The target is a bacterial XRE family transcriptional regulator, or possibly one domain of it.

Target sequence: MAMTKAILEKWLVAQKRHRLSDRQVQMARELGLNPDKLGKIDNHRQEVWKTPLPQFIEDIYFKRFKREEPETVKPLKQIMAEMEVKKKQQKAKKEERRKQRALSSGSEE

Starting binder: SEEEDRKEFEKLFKKYAKRAEKASVKDLDKILDEFMKATYDLDVDNYDYYGFIDFIADLREEKQ

Predicted structure:
């Protein structure tokens, strides 16, 4: 899935709701899981035989990728902060280009 | 509804599993990714994916 601020905010909510570590969130995102569909909050209590969600994520991550750890673990708040910096830089570049273009087409007669 | 989405999930499971059985090991990652995308918005929980991910993992070992 494409990374947007809205998707990252959903992962922040899911991380808090399901008590996932940053590592486990990284795994779940790499698996392509939907943060809105991680399961009911009381699912383990009603179906005791099911693996707790954090262990479930780690188990299927290993089955999928044959490694125990993601290559990179970056907290969601760090990802969002980096996106804001990038957004500011792009806005500044667009404003500079707009100024340059206006100067270039300043021949108005 | 949830029940309609579970039926669609099962339908997609069978479709992609059949495709995966015919595929080479190098194509299994793509097939799994496509399955995850096709089922992304279905009202199933993520525990429903155990069967498919296990199935793909078993196929990978068989085909190697």
């Amino acid at each position: 899935m494409a990374m947007t601020k809205a998707i990252l905010e959903k992962w922040l909510v899911a991380q808090k709701r399901h008590r996932l570590s940053d590592r486990q969130v990284q795994m779940a995102r790499e698996l392509g899981l939907n943060p809105d569909k991680l399961g009911k909050i009381d699912n383990h209590r009603q179906e005791v035989w099911k693996t707790p969600l954090p262990q479930f994520i780690e188990d299927i991550y290993f089955k999928r990728f044959k490694r125990e750890e993601p290559e990179t673990v970056k907290p969601l708040k760090q990802i969002m902060a980096e996106m804001e910096v990038k957004k500011k830089q792009q806005k500044a570049k667009k404003e500079e280009r707009r100024k340059q273009r206006a100067l270039s087409s300043g021949s108005e007669e | 509804s949830e029940e309609e989405d579970r039926k669609e999930f099962e339908k997609l499971f069978k479709k992609y599993a059949k495709r995966a059985e015919k595929a080479s090991v190098k194509d299994l990652d793509k097939i799994l990714d496509e399955f995850m995308k096709a089922t992304y918005d279905l009202d199933v929980d993520n525990y429903d994916y155990y069967g498919f991910i296990d199935f793909i993992a078993d196929l990978r070992e068989e085909k190697q």

All structures and binding effects described here are computed predictions, not laboratory measurements.

## Mutant 1

The starting binder receives D33Y, D45R, Y47R and R60P. Asp33 forms a salt bridge with target Arg64, Arg60 lies near that same arginine, and Asp45 grazes target Lys37 and Lys50. Tyr47 rests against target Lys50, Leu53 and Phe56 and hydrogen-bonds to the backbone.

For this combination, predicted binding is much lower, with no reliable placement of the binder. Proline may disrupt helix 3, but no substitution is isolated. The starting design remains the current lead.

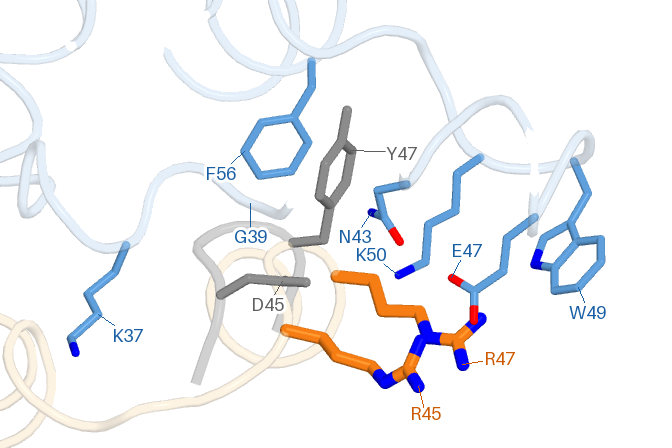
Y47R and D45R overlaid on the earlier pose near target Lys37, Lys50 and Phe56, with old side chains gray, new ones orange and target residues blue. Here and below, any dashes link polar atoms that lie close in one sampled model; some don't hold up in repeat predictions, and the text doesn't count them.

## Mutant 2

L32Y replaces a helix 2 leucine that touches target Arg64. With it, we see tighter predicted binding, and this becomes the current lead. Tyr32 keeps the Arg64 contact and hydrogen-bonds to the backbone of target Leu31, although binder Asp29 packs less against Arg64. The added hydroxyl probably anchors the helix.

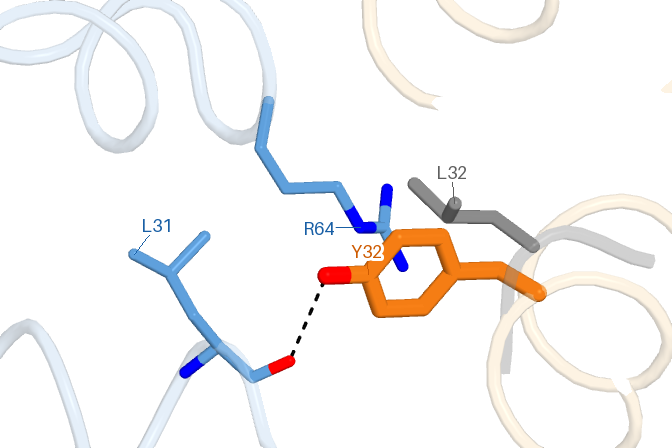
L32Y with target Leu31 and Arg64.

## Mutant 3

Consider Y40V with D43T. Tyr40, in helix 2, contacts target Asn34 and shares a backbone hydrogen bond with it, while loop residue Asp43 brushes target Lys37 and Lys40.

The pair badly hurts predicted binding, leaves the binding mode uncertain and is dropped. Losing the aromatic ring is a plausible but unproven cause.

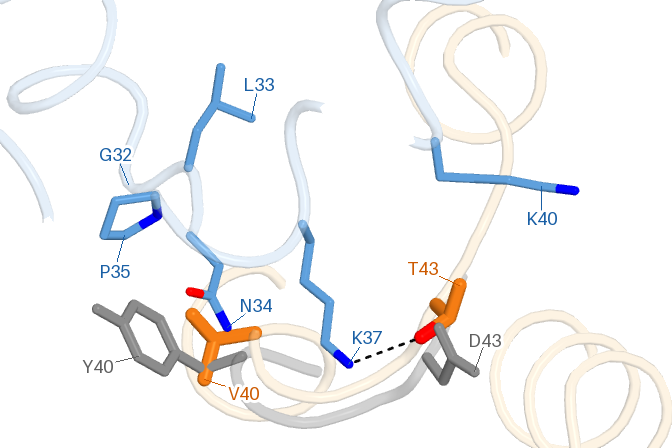
Y40V and D43T near target Asn34, Lys37 and Lys40.

## Mutant 4

E2T alters a helix 1 glutamate with no consistent target contact. For this substitution, predicted binding is steady. Thr2 likewise stays unengaged, which probably explains the result, and is not kept.

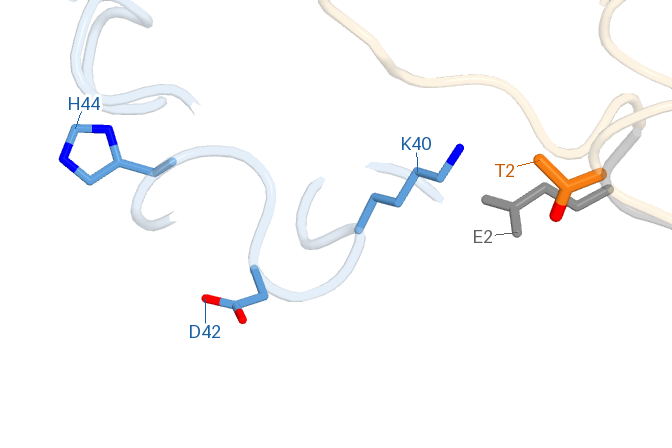
E2T near target Lys40, Asp42 and His44.

## Mutant 5

Y50F removes the hydroxyl from a helix 3 tyrosine lying against target Phe56 and Ile60. If we introduce it, modelled binding holds steady. Phe50 keeps these contacts and also reaches target Lys63, so the hydroxyl seems dispensable. The current lead stands.

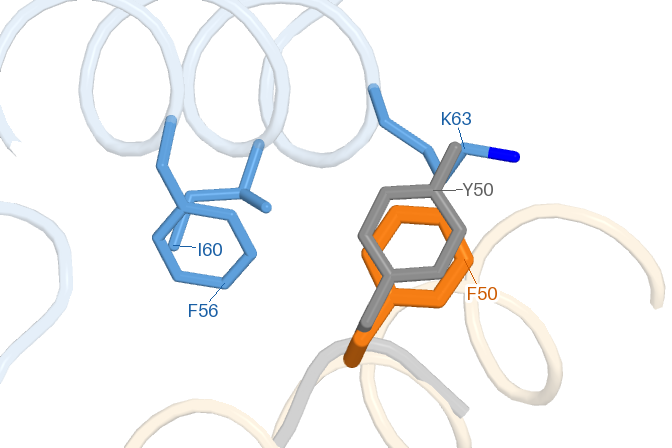
Y50F with target Phe56, Ile60 and Lys63.

## Mutant 6

Next, Y50F is paired with D54T. Tyr50 touches target Phe56 and Ile60, and Asp54 forms a salt bridge with target Lys63.

The pair leaves predicted binding essentially unchanged and is not retained. Phe50 preserves the hydrophobic contacts, and Thr54 still touches Lys63, suggesting that this salt bridge contributes little.

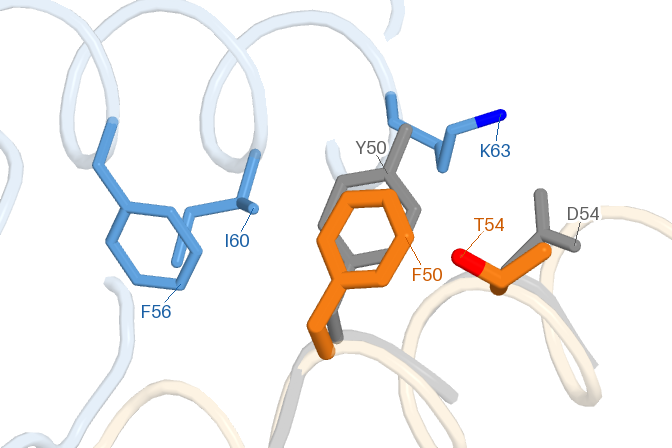
Y50F and D54T with target Phe56, Ile60 and Lys63.

## Mutant 7

K30R changes a helix 2 lysine with no stable target contact, and Y50K replaces the ring beside target Phe56 and Ile60. For this pair, predicted binding is higher, making it the current lead.

Arg30 remains unengaged, and Lys50 keeps only the Phe56 contact. Target Lys63 switches its salt bridge from binder Asp54 to Asp58 and loses contact with binder Ile53. Helix 3 may settle differently, but the contacts do not clearly explain the gain.

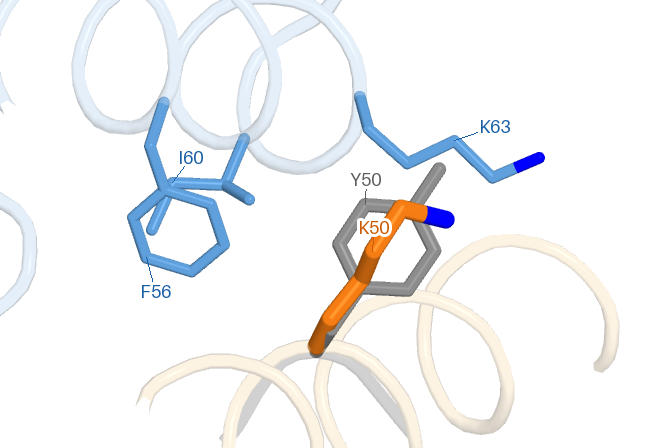
Y50K with target Phe56, Ile60 and Lys63.

## Mutant 8

This mutant combines Y32M, L42N, I53V and D58G. Tyr32 engages target Leu31 and Arg64, and loop residue Leu42 shares a backbone hydrogen bond with target Lys37. Ile53 touches target Ile60, and Asp58 pairs with target Lys63.

Together they give far looser predicted binding and no dependable complex, so none is kept. Removing the Tyr32 hydroxyl and the Asp58 charge may both contribute.

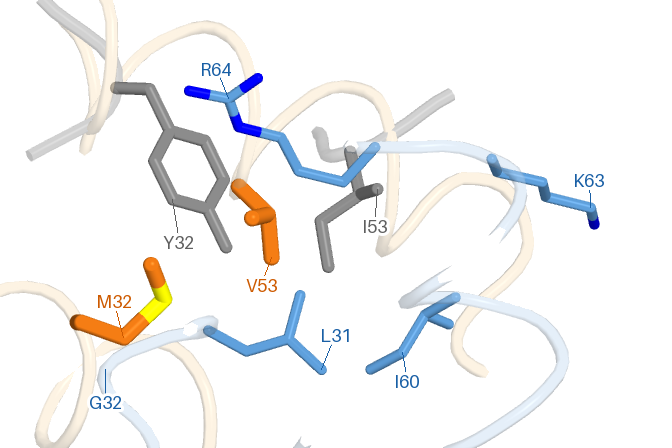
I53V and Y32M near target Leu31, Ile60, Lys63 and Arg64.

## Mutant 9

Take D43E, which lengthens a loop aspartate now salt-bridged to target Lys40. It makes no appreciable difference to predicted binding and is set aside. Glu43 forms the same bridge, so either length appears adequate.

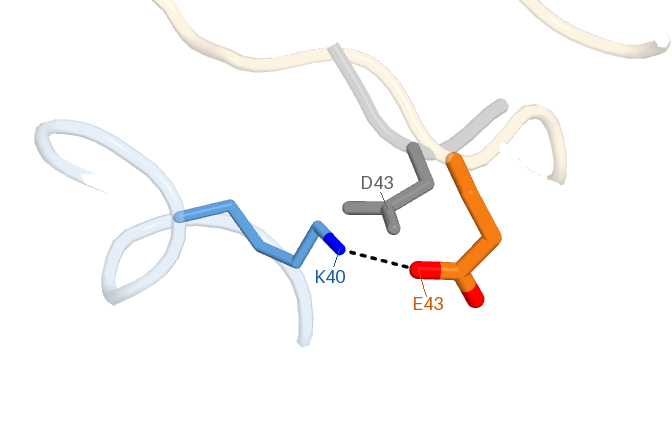
D43E with target Lys40.

## Mutant 10

R60Q removes a helix 3 positive charge close to target Arg64. For this substitution, computed binding is steady. Gln60 hydrogen-bonds to Arg64, but the like-charge pairing apparently costs little, and the current lead keeps Arg60.

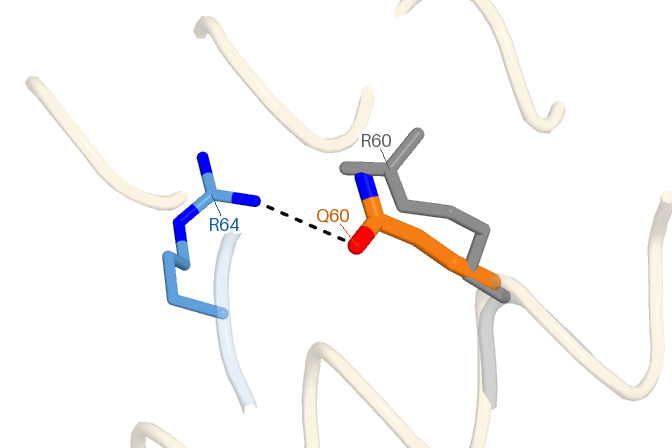
R60Q with target Arg64.

## Mutant 11

G51P and I53V both fall in helix 3, where Gly51 has no lasting target contact and Ile53 touches target Ile60. If we introduce both, expected binding stays about level, and neither is adopted here.

Pro51 remains unengaged, Val53 meets target Lys63 and Arg64 instead, and binder Asp45 loses a salt bridge with target Lys50. These changes may offset one another.

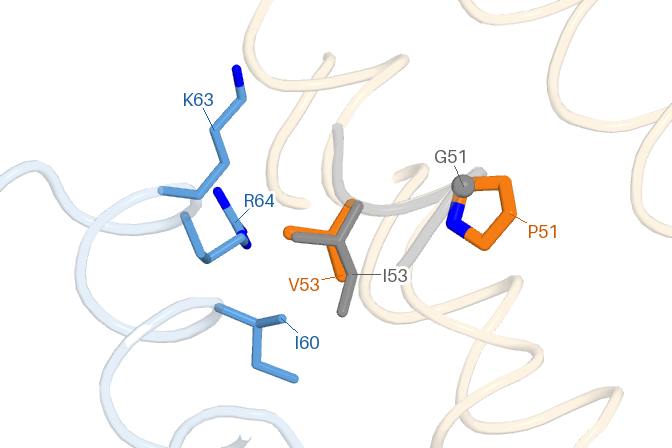
I53V and G51P near target Ile60, Lys63 and Arg64.

## Mutant 12

Consider D41R, L42M, Y47R and R60E. Asp41 skims target Asn34 and Lys37, and Leu42 has a backbone hydrogen bond with that lysine. Tyr47 now lies against target Trp49 and Lys50, and Arg60 is near target Arg64.

The set sharply weakens predicted binding and is discarded. Glu60 forms a salt bridge with Arg64, but Arg41 and Met42 only graze Lys37, and Arg47 only grazes Trp49. A looser hold by the loop and the start of helix 3 may be responsible.

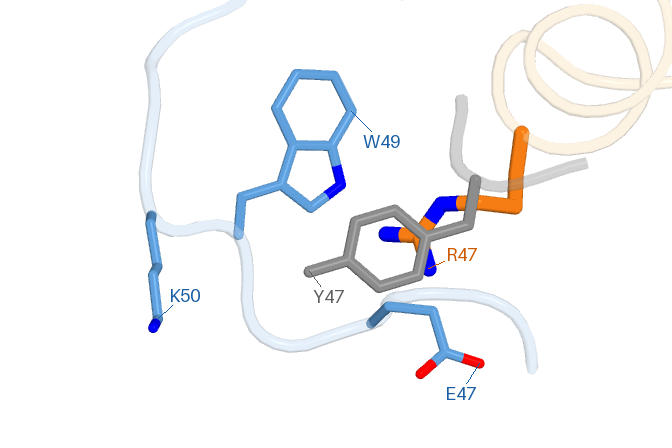
Y47R with target Glu47, Trp49 and Lys50.

## Mutant 13

D54F puts a ring in place of a helix 3 aspartate touching target Lys63. For this substitution, predicted binding is steady, and the current lead stands. Phe54 also touches Lys63, suggesting a tolerant position. Binder Asn46 gains a backbone hydrogen bond with target Lys37, while Asp45 loses its bridge to target Lys50.

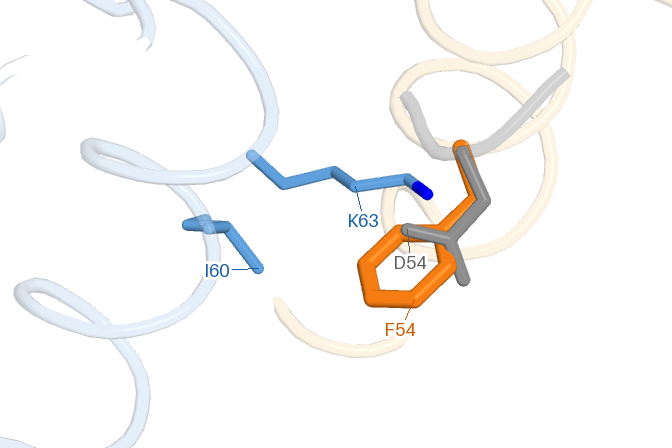
D54F with target Ile60 and Lys63.

## Mutant 14

N46V, Y47R, Y49V and I53V all lie in helix 3. Asn46 contacts target Ile41 and Phe56, hydrogen-bonding to the Ile41 backbone. Tyr47 touches target Trp49 and Lys50, Tyr49 brushes Ile41, and Ile53 meets target Ile60. If we introduce them, we see tighter predicted binding, and this becomes the current lead.

Val46 nestles against target Leu33 and Leu38. Arg47 lies along target Lys50 and Phe56 and hydrogen-bonds to the backbone of target Thr51. Val49 makes no regular contact, and Val53 meets target Lys63 and Arg64. Binder Lys50 regains target Ile60, while binder Glu2 loses a salt bridge with target Lys40.

Placing valine against the leucines plausibly helps, but no substitution can be credited alone. Y47R also appears in mutants 1 and 12, so its value may depend on its neighbours.

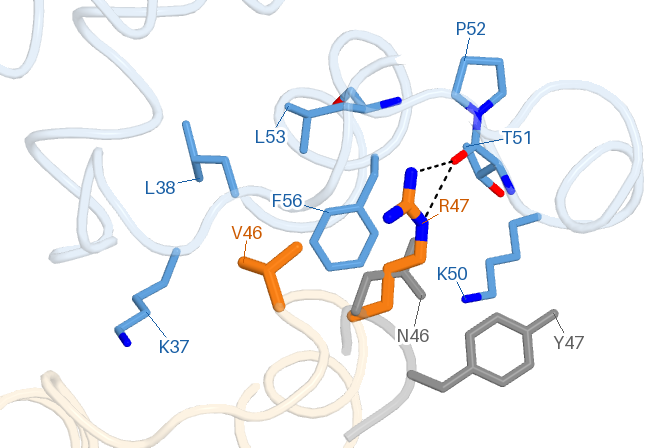
N46V and Y47R with target Leu38, Lys50, Thr51 and Phe56.

## Mutant 15

Take K11R, at a helix 1 lysine that does not engage the target. It has no real effect on predicted binding and is not kept. Arg11 preserves the charge and likewise stays clear of the interface.

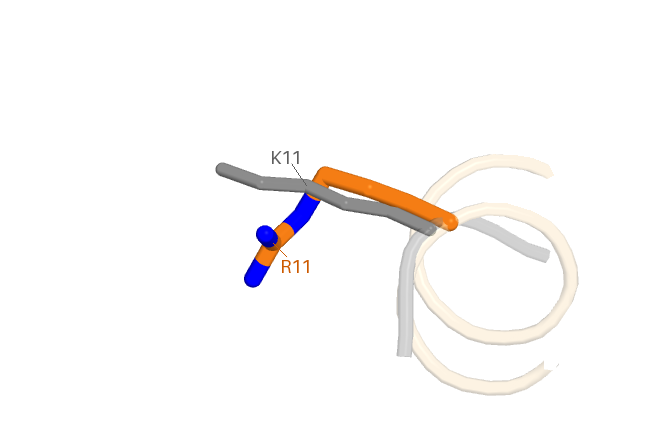
K11R, with no target residue close enough to draw.

## Mutant 16

D41N neutralizes a loop aspartate in glancing contact with target Asn34 and Lys37. For this substitution, modelled binding is steady. Asn41 is equally peripheral, so the charge seems unimportant, and the current lead is unchanged.

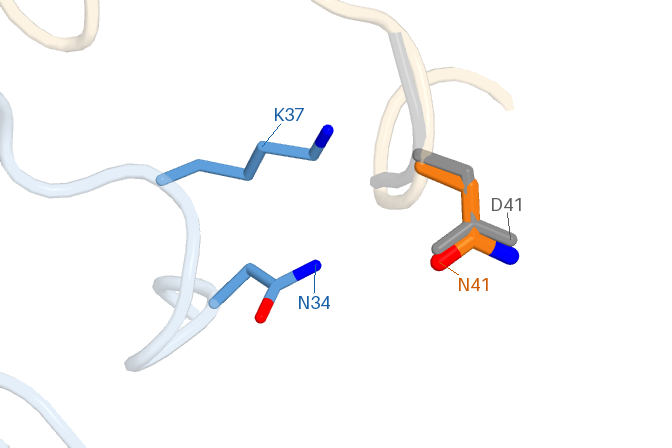
D41N with target Asn34 and Lys37.

## Mutant 17

This mutant carries Y32K, M36N, V46L and K50M. Tyr32 engages target Leu31 and Arg64, and Met36 skirts target Leu31, Gly32 and Leu33. Val46 touches target Leu33 and Leu38, and binder Lys50 touches target Phe56 and Ile60.

With these substitutions, we see much looser predicted binding and no trustworthy placement, so they are dropped. Lys32 could repel Arg64 and Leu46 could crowd its site, though neither is tested alone.

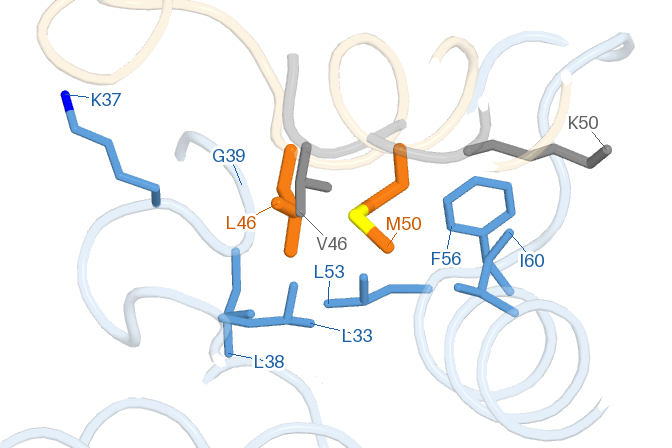
V46L and K50M near target Leu33, Leu38, Phe56 and Ile60.

## Mutant 18

Consider E3A with R60E. Glu3, in helix 1, has no persistent target contact, and Arg60 sits near target Arg64. The pair leaves predicted binding about the same and is not adopted. Ala3 stays unengaged, and Glu60 forms a salt bridge with Arg64 to no evident benefit.

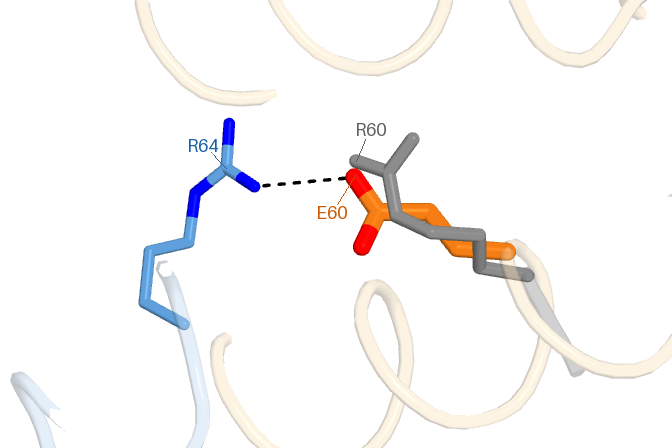
R60E with target Arg64.

## Mutant 19

R60E alone reverses the charge beside target Arg64. For this substitution, predicted binding is steady, and the current lead stands. Glu60 again bridges to Arg64, perhaps too exposed to solvent to add much. This also suggests that the loss in mutant 12 arises from its other substitutions.

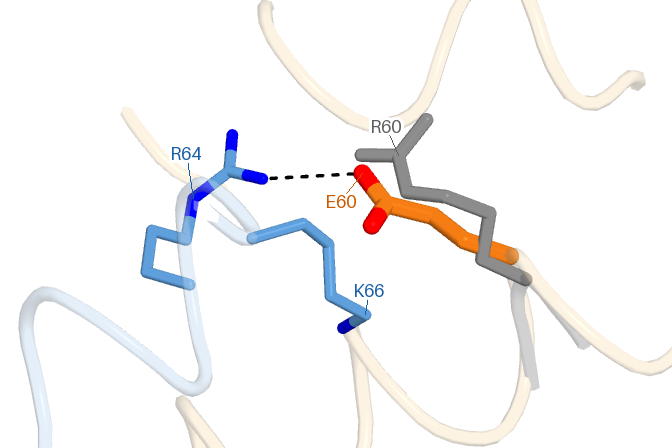
R60E with target Arg64 and Lys66.

## Final design

The best design is mutant 14, carrying K30R, L32Y, N46V, Y47R, Y49V, Y50K and I53V. It is predicted to bind far better than the starting binder, with a confidently modelled interface.

Final binder: SEEEDRKEFEKLFKKYAKRAEKASVKDLDRIYDEFMKATYDLDVDVRDVKGFVDFIADLREEKQ

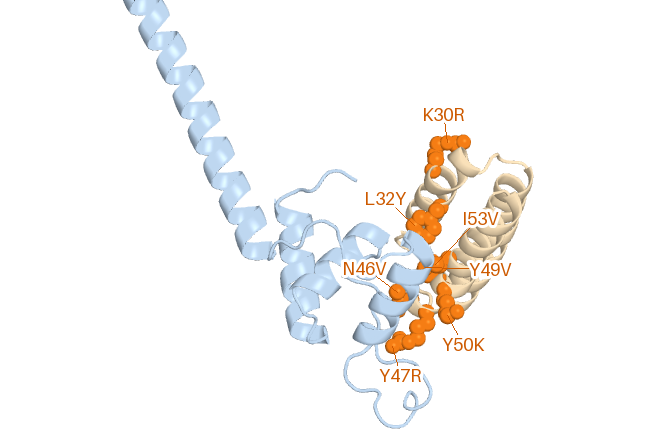
The final complex, with the target pale blue, the binder pale orange and side chains that differ from the start as orange spheres.

The predictions favor tyrosine at binder position 32, reaching the target's Leu31 backbone and Arg64. This is the only gain traced to a single substitution. In combination, they favor a compact hydrophobic residue at 46 against target Leu33 and Leu38, long side chains at 47 and 50 along target Phe56, and valine at 53 beside target Lys63 and Arg64.

Binder Tyr40 holds target Asn34, while Asp29, Asp45 and Asp58 pair with target Arg64, Lys50 and Lys63, respectively. Position 54 is tolerant, and neither a further salt bridge from position 60 nor the helix 1 substitutions tested improve predicted binding. The predictions caution against replacing Tyr32, Tyr40 or Leu42, or placing proline at 60, although each of these appears only alongside other substitutions.